Fitting a helical minibinder to an actinomycete endonuclease

The site on this endonuclease from Actinomycetes mixes two kinds of chemistry: arginines and lysines lie beside aromatic and aliphatic side chains. A binder has to cover the nonpolar surface without stripping water from charged groups and leaving them unpartnered.

The target sequence: MAEAASNGRVRVTGPNRQLPEKTITIKWEPGMPKVEFRRKAEALKRLGEEGKLYKATNPVARDRKVTKSYRQHIIDRIWELYHERNPEFANKLIKRVTEKMDPDHVWELQLGGPDNWDNLRFLDRKTNRTIGMYQIWPQIKNLPDGTPIRIEVIGPPD

The starting design, a minibinder of 91 residues: DDLFDILDIFEDVFEEDDDDNDPFDREFIREVVEIYRAYRSVERILRELELIELLMESASGDSRRILSRLKSGVKRLSSALKRALRAMIEQ

Predicted complex (target, then binder):
Amino acid sequence: MAEAASNGRVRVTGPNRQLPEKTITIKWEPGMPKVEFRRKAEALKRLGEEGKLYKATNPVARDRKVTKSYRQHIIDRIWELYHERNPEFANKLIKRVTEKMDPDHVWELQLGGPDNWDNLRFLDRKTNRTIGMYQIWPQIKNLPDGTPIRIEVIGPPD
Amino acid sequence: DDLFDILDIFEDVFEEDDDDNDPFDREFIREVVEIYRAYRSVERILRELELIELLMESASGDSRRILSRLKSGVKRLSSALKRALRAMIEQ
Repeated sequence: MAEAASNGRVRVTGPNRQLPEKTITIKWEPGMPKVEFRRKAEALKRLGEEGKLYKATNPVARDRKVTKSYRQHIIDRIWELYHERNPEFANKLIKRVTEKMDPDHVWELQLGGPDNWDNLRFLDRKTNRTIGMYQIWPQIKNLPDGTPIRIEVIGPPD
Repeated sequence: DDLFDILDIFEDVFEEDDDDNDPFDREFIREVVEIYRAYRSVERILRELELIELLMESASGDSRRILSRLKSGVKRLSSALKRALRAMIEQ
């Protein structure tokens, strides 16, 4: 099913089963926190097994309002919890959030995921960038919109 | 639920082993992280019990009943650990 995008481009809203399915690989690399990588990669693998993943239309120019608001929510929560009792502690946690982590779409926008807080979890910034920009995008960028996607996960070693 | 994001932040700070932390803060972070890791271990056990349950579909009713009781106990422990973590974070 497709609907018009605001720029006149037709936007797909789900996988096109007439297109051949593409299996892409997500690989653990040294330096990625193992628990976070497993959570992210296995969630995507399950979504692919459920037939939900596809090459989305126009994910690159997404409005960042949703992710910015979620980051602010976490920062505000930390401040509310700790600023009166221990402002230096609160600031240390907030610094971590702002410098090292990103709000990450568990179901990637480029694979059809929704842009809302229910689909967000914080993820190590380097891990987030590597998976999204340097692993997923290169494998799907030249596929037709709506191409169904499956995920193979490599690593981490147990 | 923002609890797990906050817990991940605690663990990330814990692994940094930053000398800038007040010893009291370091002890608090350590306590939270230890319980968070226990919670994850219990969740792993629960997933393993669910797999064993599937493999025993043809097993006797007594065996399945015992497994179901064990799974319920592990699930109650998981819930209790989650409540403890929320209380620790919010105190």

Every structure and binding outcome here comes from computation, with nothing measured. Each mutant is built on the current lead, the best design so far, and all mutations are in the binder.

The first mutant is F4->G + E16->Q, both in helix 1. F4 only grazes target R121, while E16 forms a salt bridge with target R96. The result is a predicted gain, and this mutant becomes the current lead. Q16 rests against R96 without the charge pairing, G4 remains marginal, and binder D2, D5 and D8 pick up packing against target R77, I74 and R39, respectively. The helix may settle differently, though neither mutation can be credited alone.

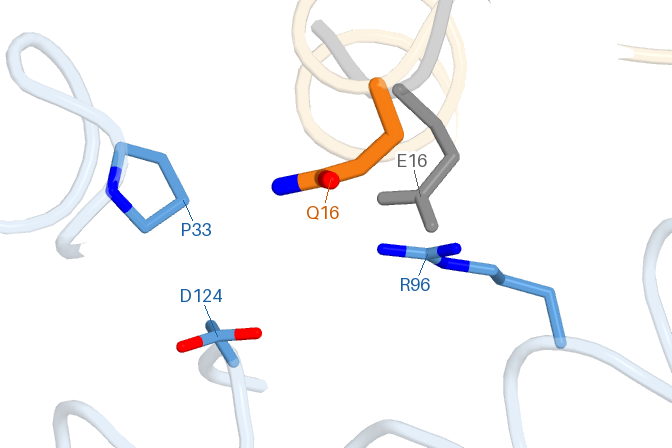
E16->Q beside target P33, R96 and D124, with the old side chain gray, the new one orange and target residues blue. Each close-up shows one of several predicted models, with close polar atoms joined by dashes; the text counts only contacts that most of the models share.

In I9->L + D12->E + R40->F, the original I9 lies against target V97, M101 and F122. D12 pairs with target R96 and touches M101 and E36, while R40 in helix 2 skims target V35. This mutant is predicted to bind far worse, and no reliable pose emerges. Helix 1 may be sensitive to side-chain shape, but the phenylalanine could equally be responsible.

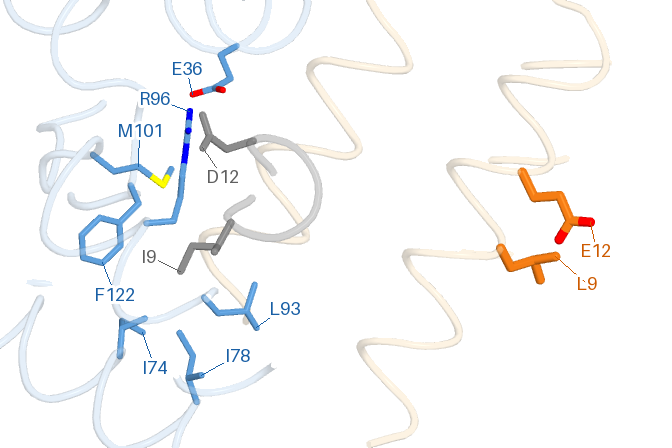
D12->E and I9->L among target E36, I74, I78, L93, R96, M101 and F122.

E15->L + D25->E changes a glutamate touching target V35 and a helix 2 aspartate that hydrogen-bonds to target N86 and leans on F89. The modelled interaction gets weaker. L15 has no lasting partner, and E25 keeps F89 but exchanges N86 for a salt bridge with target K92. The new charge pair apparently fails to repay what is lost.

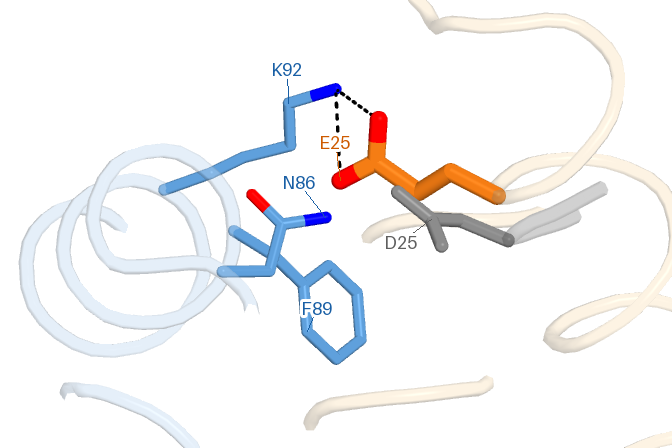
D25->E with target N86, F89 and K92.

N21->A + D25->E + E90->R joins the same change at the N86 contact to two others. Loop residue N21 brushes target K92, and E90 in helix 3 pairs with target R77 and touches L81. The predicted loss is large. A21 stays peripheral, E25 lacks the N86 bond, and R90 hardly reaches target L81 and R85. Replacing the acidic partner of R77 with a positive charge is a plausible cause.

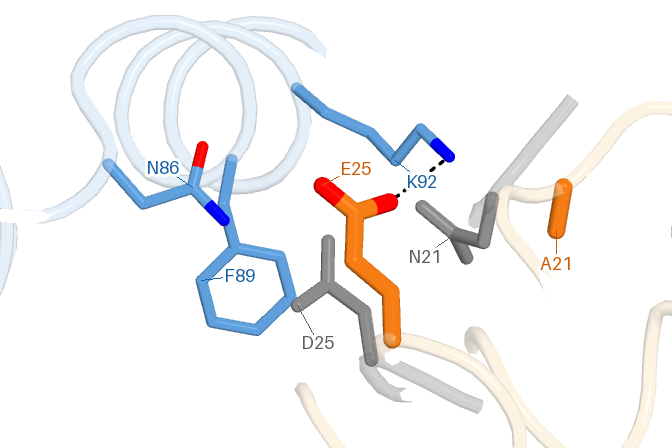
D25->E and N21->A near target N86, F89 and K92.

Next is D8->Y + R37->L. D8 forms salt bridges with target R39 and R121, whereas R37 in helix 2 makes only glancing contact with target V35. The pair is predicted to impair binding severely, and the binder cannot be placed with confidence. Removing the salt bridges is one possible explanation, but the two mutations are confounded.

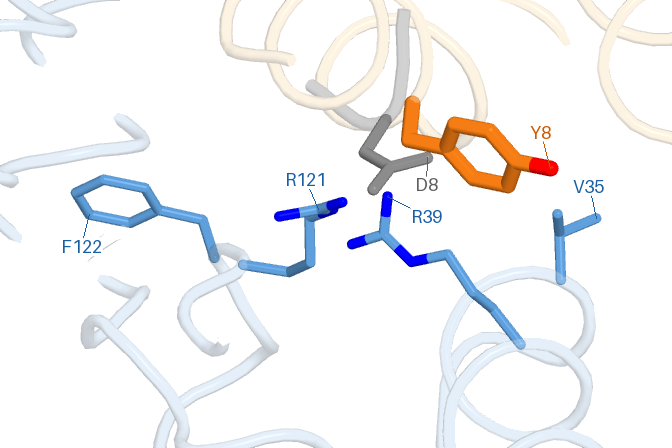
D8->Y alongside target V35, R39, R121 and F122.

D2->E + D8->Y + F28->L replaces that same aspartate in different company. D2 hydrogen-bonds to target H73 and pairs with R77, and F28 rests on target F89. Predicted binding is essentially unchanged, so the current lead stays. E2 keeps both partners and adds target I74, while L28 leaves F89. Y8 lies against target E36, M101 and F122 and bonds to the backbone of D124. Tyrosine can thus be accommodated, which casts suspicion on R37->L in the previous mutant.

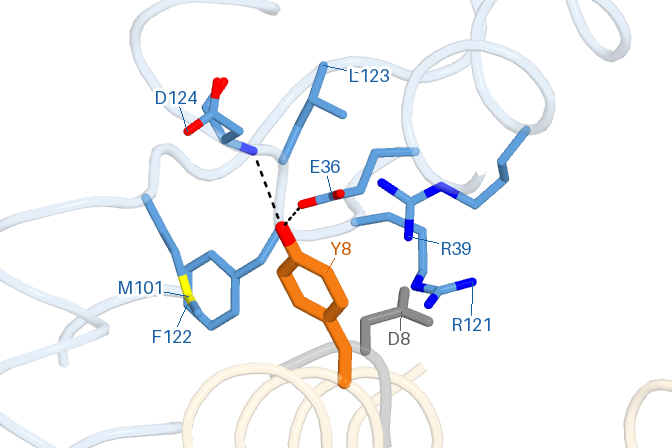
D8->Y amid target E36, R39, M101, R121, F122, L123 and D124.

D2->H + R37->V alters the partner of target H73 and R77, along with the arginine near target V35. This mutant is far inferior by the score and has no dependable pose. Histidine would give up the charge pairing with R77. Binder R37 may also matter, perhaps within the fold, since its faint target contact explains little.

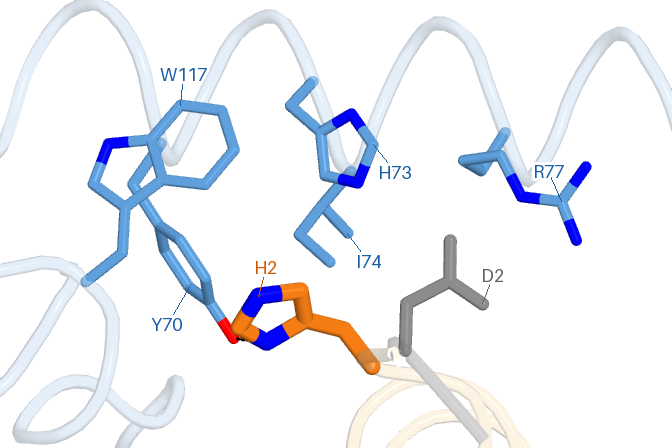
D2->H with target Y70, H73, I74, R77 and W117.

With E15->D + Y36->F, the side chain touching target V35 is shortened, and a helix 2 tyrosine with no persistent target contact loses its hydroxyl. The modelled interaction gets much weaker, leaving the pose uncertain. Position 15 may need the reach of glutamate, but the contacts do not account for so large an effect.

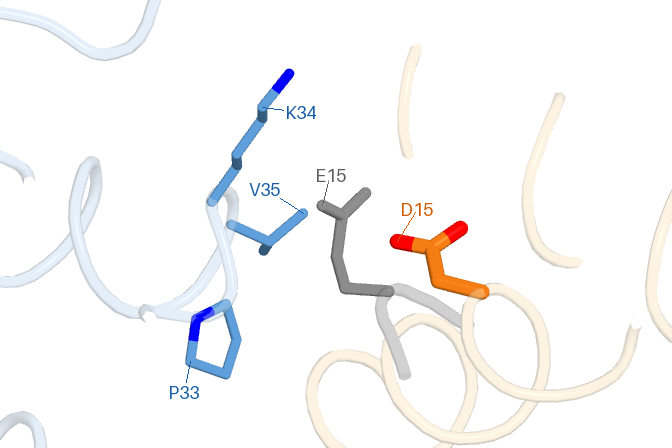
E15->D next to target P33, K34 and V35.

D2->P + D5->F acts at the start of helix 1, where D2 engages target H73 and R77. D5 hydrogen-bonds to target Y70, touches I74 and pairs with R121. The mutant is predicted to bind worse. P2 scarcely meets the former partners of D2, and F5 sits against target Y70, H73 and I74. Nonpolar contact seems a poor exchange for the polar bonds here, even with a new hydrogen bond from binder Y36 to target R121.

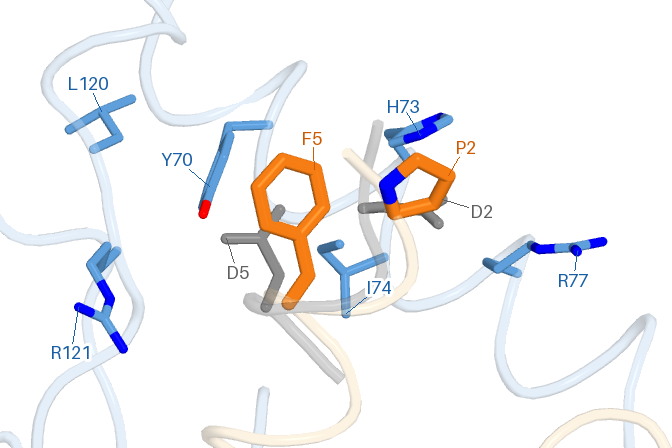
D5->F and D2->P beside target Y70, H73, I74, R77, L120 and R121.

D8->F + D25->N neutralizes the partner of target R39 and R121 and the partner of target N86 and F89. A predicted loss follows. N25 preserves its contacts, while F8 lies against target E36, M101 and F122, with neither the salt bridges of aspartate nor the hydrogen bond of tyrosine. That may explain the loss, although the charge at binder position 25 could also count.

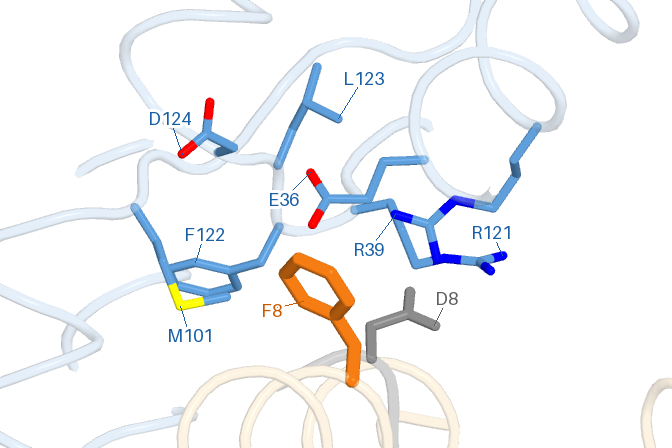
D8->F among target E36, R39, M101, R121, F122, L123 and D124.

In D25->S + I89->L + E90->S, the old residues are D25, at target N86 and F89; I89, whose backbone bonds to target Y82; and E90, at target R77 and L81. The combination is predicted to impair binding greatly, and yields no trustworthy pose. Serine cannot replace the E90 salt bridge, and disturbing helices 2 and 3 together may compound the cost.

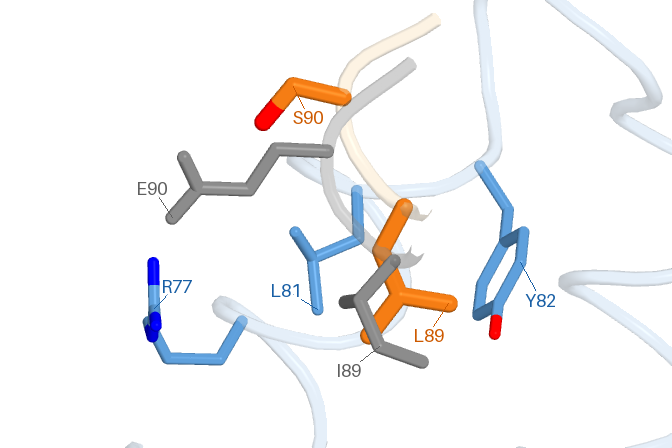
I89->L and E90->S near target R77, L81 and Y82.

D5->S + V13->E changes the aspartate contacting target Y70, I74 and R121, and a valine resting against target R96. This mutant is predicted to bind much worse. S5 hydrogen-bonds to Y70 and R121, and E13 forms a salt bridge with target K92. Meanwhile, binder F10 loses target Y82 and binder D12 loses target M101, suggesting that the middle of helix 1 sits less snugly.

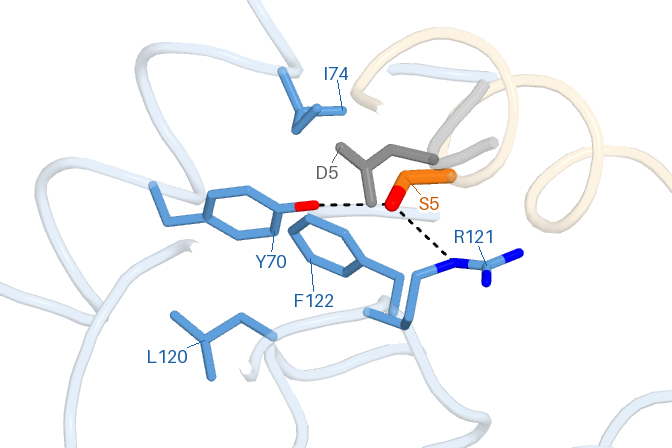
D5->S with target Y70, I74, L120, R121 and F122.

I89->W + E90->Q is confined to the end of helix 3, where the I89 backbone meets target Y82 and E90 meets target R77 and L81. The predicted loss is again large, with no convincing placement of the binder. Every E90 replacement tried removes the negative charge and accompanies a steep loss, which points to the R77 salt bridge, though the bulky tryptophan may contribute.

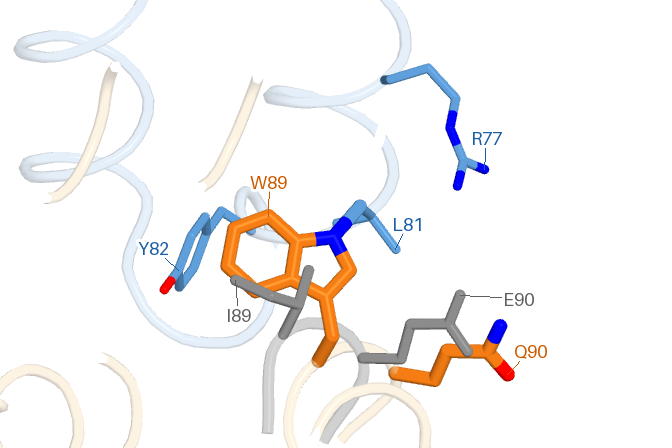
I89->W and E90->Q beside target R77, L81 and Y82.

In G4->E + D5->S + Y36->K, the original G4 barely reaches target R121, D5 pairs with that arginine and contacts target Y70 and I74, and Y36 has no steady partner. The modelled interaction gets stronger, and all three mutations pass into the current lead. E4 now forms a salt bridge with R121, S5 retains Y70 and I74, and K36 just brushes target V35. Binder D2 loses its salt bridge with target R77. Plausibly E4 takes over the charge pairing from position 5, leaving serine sufficient there. The earlier loss with S5 may then reflect V13->E or the absence of E4.

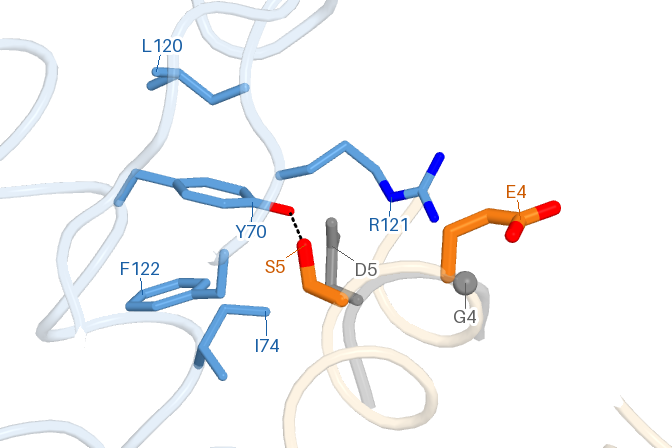
D5->S and G4->E with target Y70, I74, L120, R121 and F122.

D2->N + E4->L + E11->W replaces three acids in helix 1: D2 at target H73 and I74, E4 at target R121, and E11 at target V35. By the score, the mutant is far inferior. N2 keeps the H73 hydrogen bond, L4 touches R121 without a salt bridge, and W11 stays on V35. With so much contact preserved, the reduced negative charge is a likely cause.

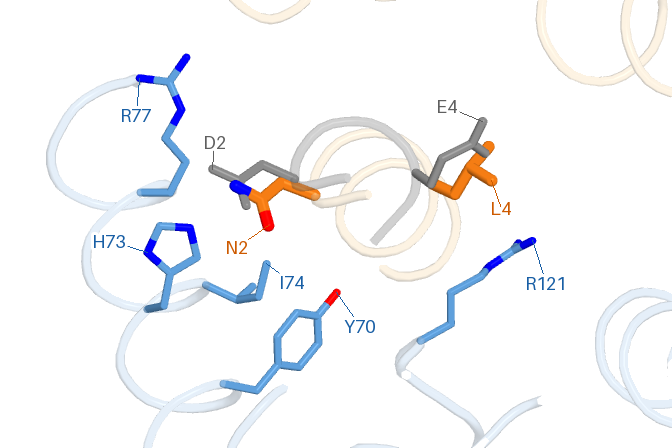
D2->N and E4->L near target Y70, H73, I74, R77 and R121.

D12->A + D25->E lengthens the partner of target N86 and removes an aspartate that pairs with target R96 but lies close to the target acids E36 and D124. It is predicted to impair binding. A12 touches only target M101, while E25 this time keeps both N86 and F89. The R96 salt bridge may be worth more than relief from the neighboring like charges.

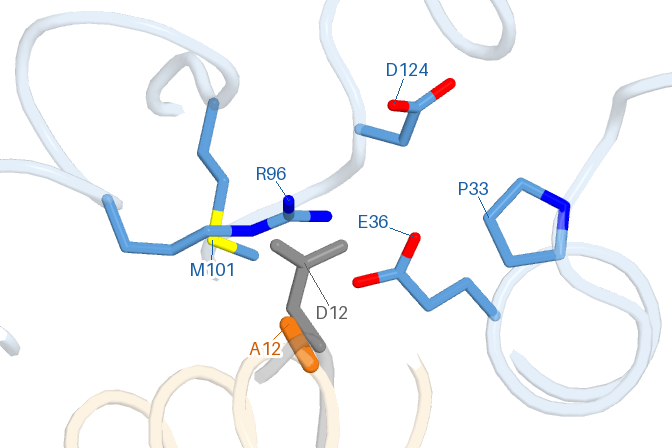
D12->A amid target P33, E36, R96, M101 and D124.

D12->L + Q16->F + N21->K changes the same partner of R96, together with Q16, which now touches target R96 and hydrogen-bonds to D124, and N21, at the edge of target K92. The modelled interaction gets far weaker. L12 contacts target P33, E36, M101 and D124, F16 lies against P33 and R96, and K21 finds no stable partner. Binder E15 also loses its bonds to the backbone of target K34 and V35. Covering charged groups with nonpolar side chains probably costs more than the packing returns.

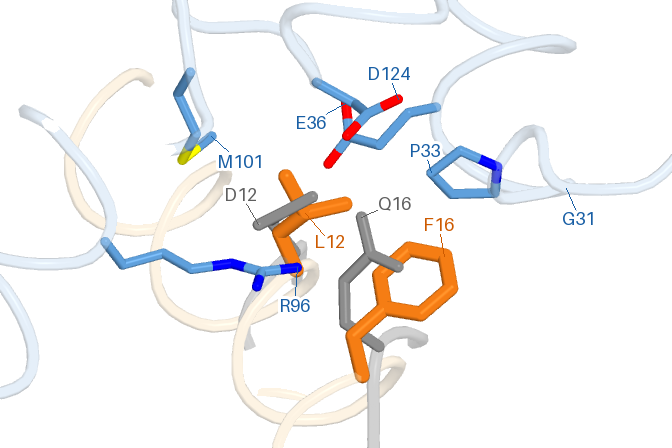
D12->L and Q16->F among target G31, P33, E36, R96, M101 and D124.

F10->I + R47->H changes a ring nestled against target Y82, F89 and L93, and a helix 2 arginine beside the like-charged target R46. The mutant is predicted to bind worse. H47 touches target R46 and E50 and hydrogen-bonds to E49, but I10 does not reach Y82, and binder D8 loses its hold on target F122. The smaller side chain at position 10 seems the likelier cause, though it is not tested alone.

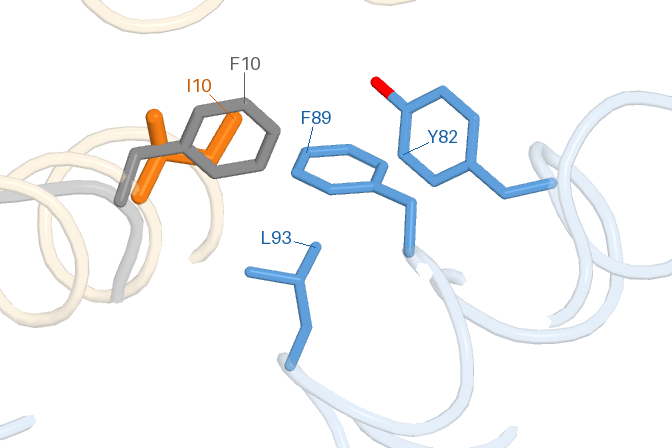
F10->I with target Y82, F89 and L93.

The best design overall carries F4->E + D5->S + E16->Q + Y36->K relative to the start. It is predicted to bind far better than the starting design, with a confidently modelled interface.

Its sequence: DDLESILDIFEDVFEQDDDDNDPFDREFIREVVEIKRAYRSVERILRELELIELLMESASGDSRRILSRLKSGVKRLSSALKRALRAMIEQ

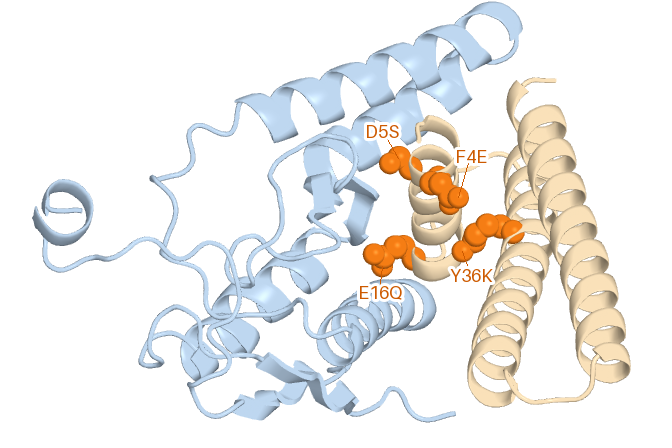
The whole final complex, with the target pale blue, the binder pale orange and side chains that differ from the start as orange spheres.

The predictions favor an acidic helix with a compact nonpolar core of contacts. In helix 1, binder I9 covers target V97, M101 and F122, the aromatic F10 spans target Y82, F89 and L93, and V13 lies along target R96. Around them, carboxylates meet the target's arginines: E4 with R121, D8 with R39 and R121, and D12 with R96. Hydrogen bonds run from binder D2 to target H73, from the small S5 to Y70, from the neutral Q16 to D124, and from E15 to the backbone of K34 through E36. Outside that helix, binder D25 bonds to target N86, the nonpolar F28 and I29 cover target F89, and E90 supplies an acid for target R77.

The predictions disfavor removing several acids at once, neutralizing or reversing binder E90, making positions 12 and 16 nonpolar, putting an acid at position 13, or shrinking F10. Mutants that replace binder D25 or R37 all show predicted losses, the latter for reasons the contacts leave unexplained. Charge is not required everywhere: serine at position 5 and glutamine at 16 appear in predicted gains, and tyrosine at 8 is tolerated in one combination, each still able to hydrogen-bond. Because every mutant combines mutations, these preferences for individual positions remain inferences.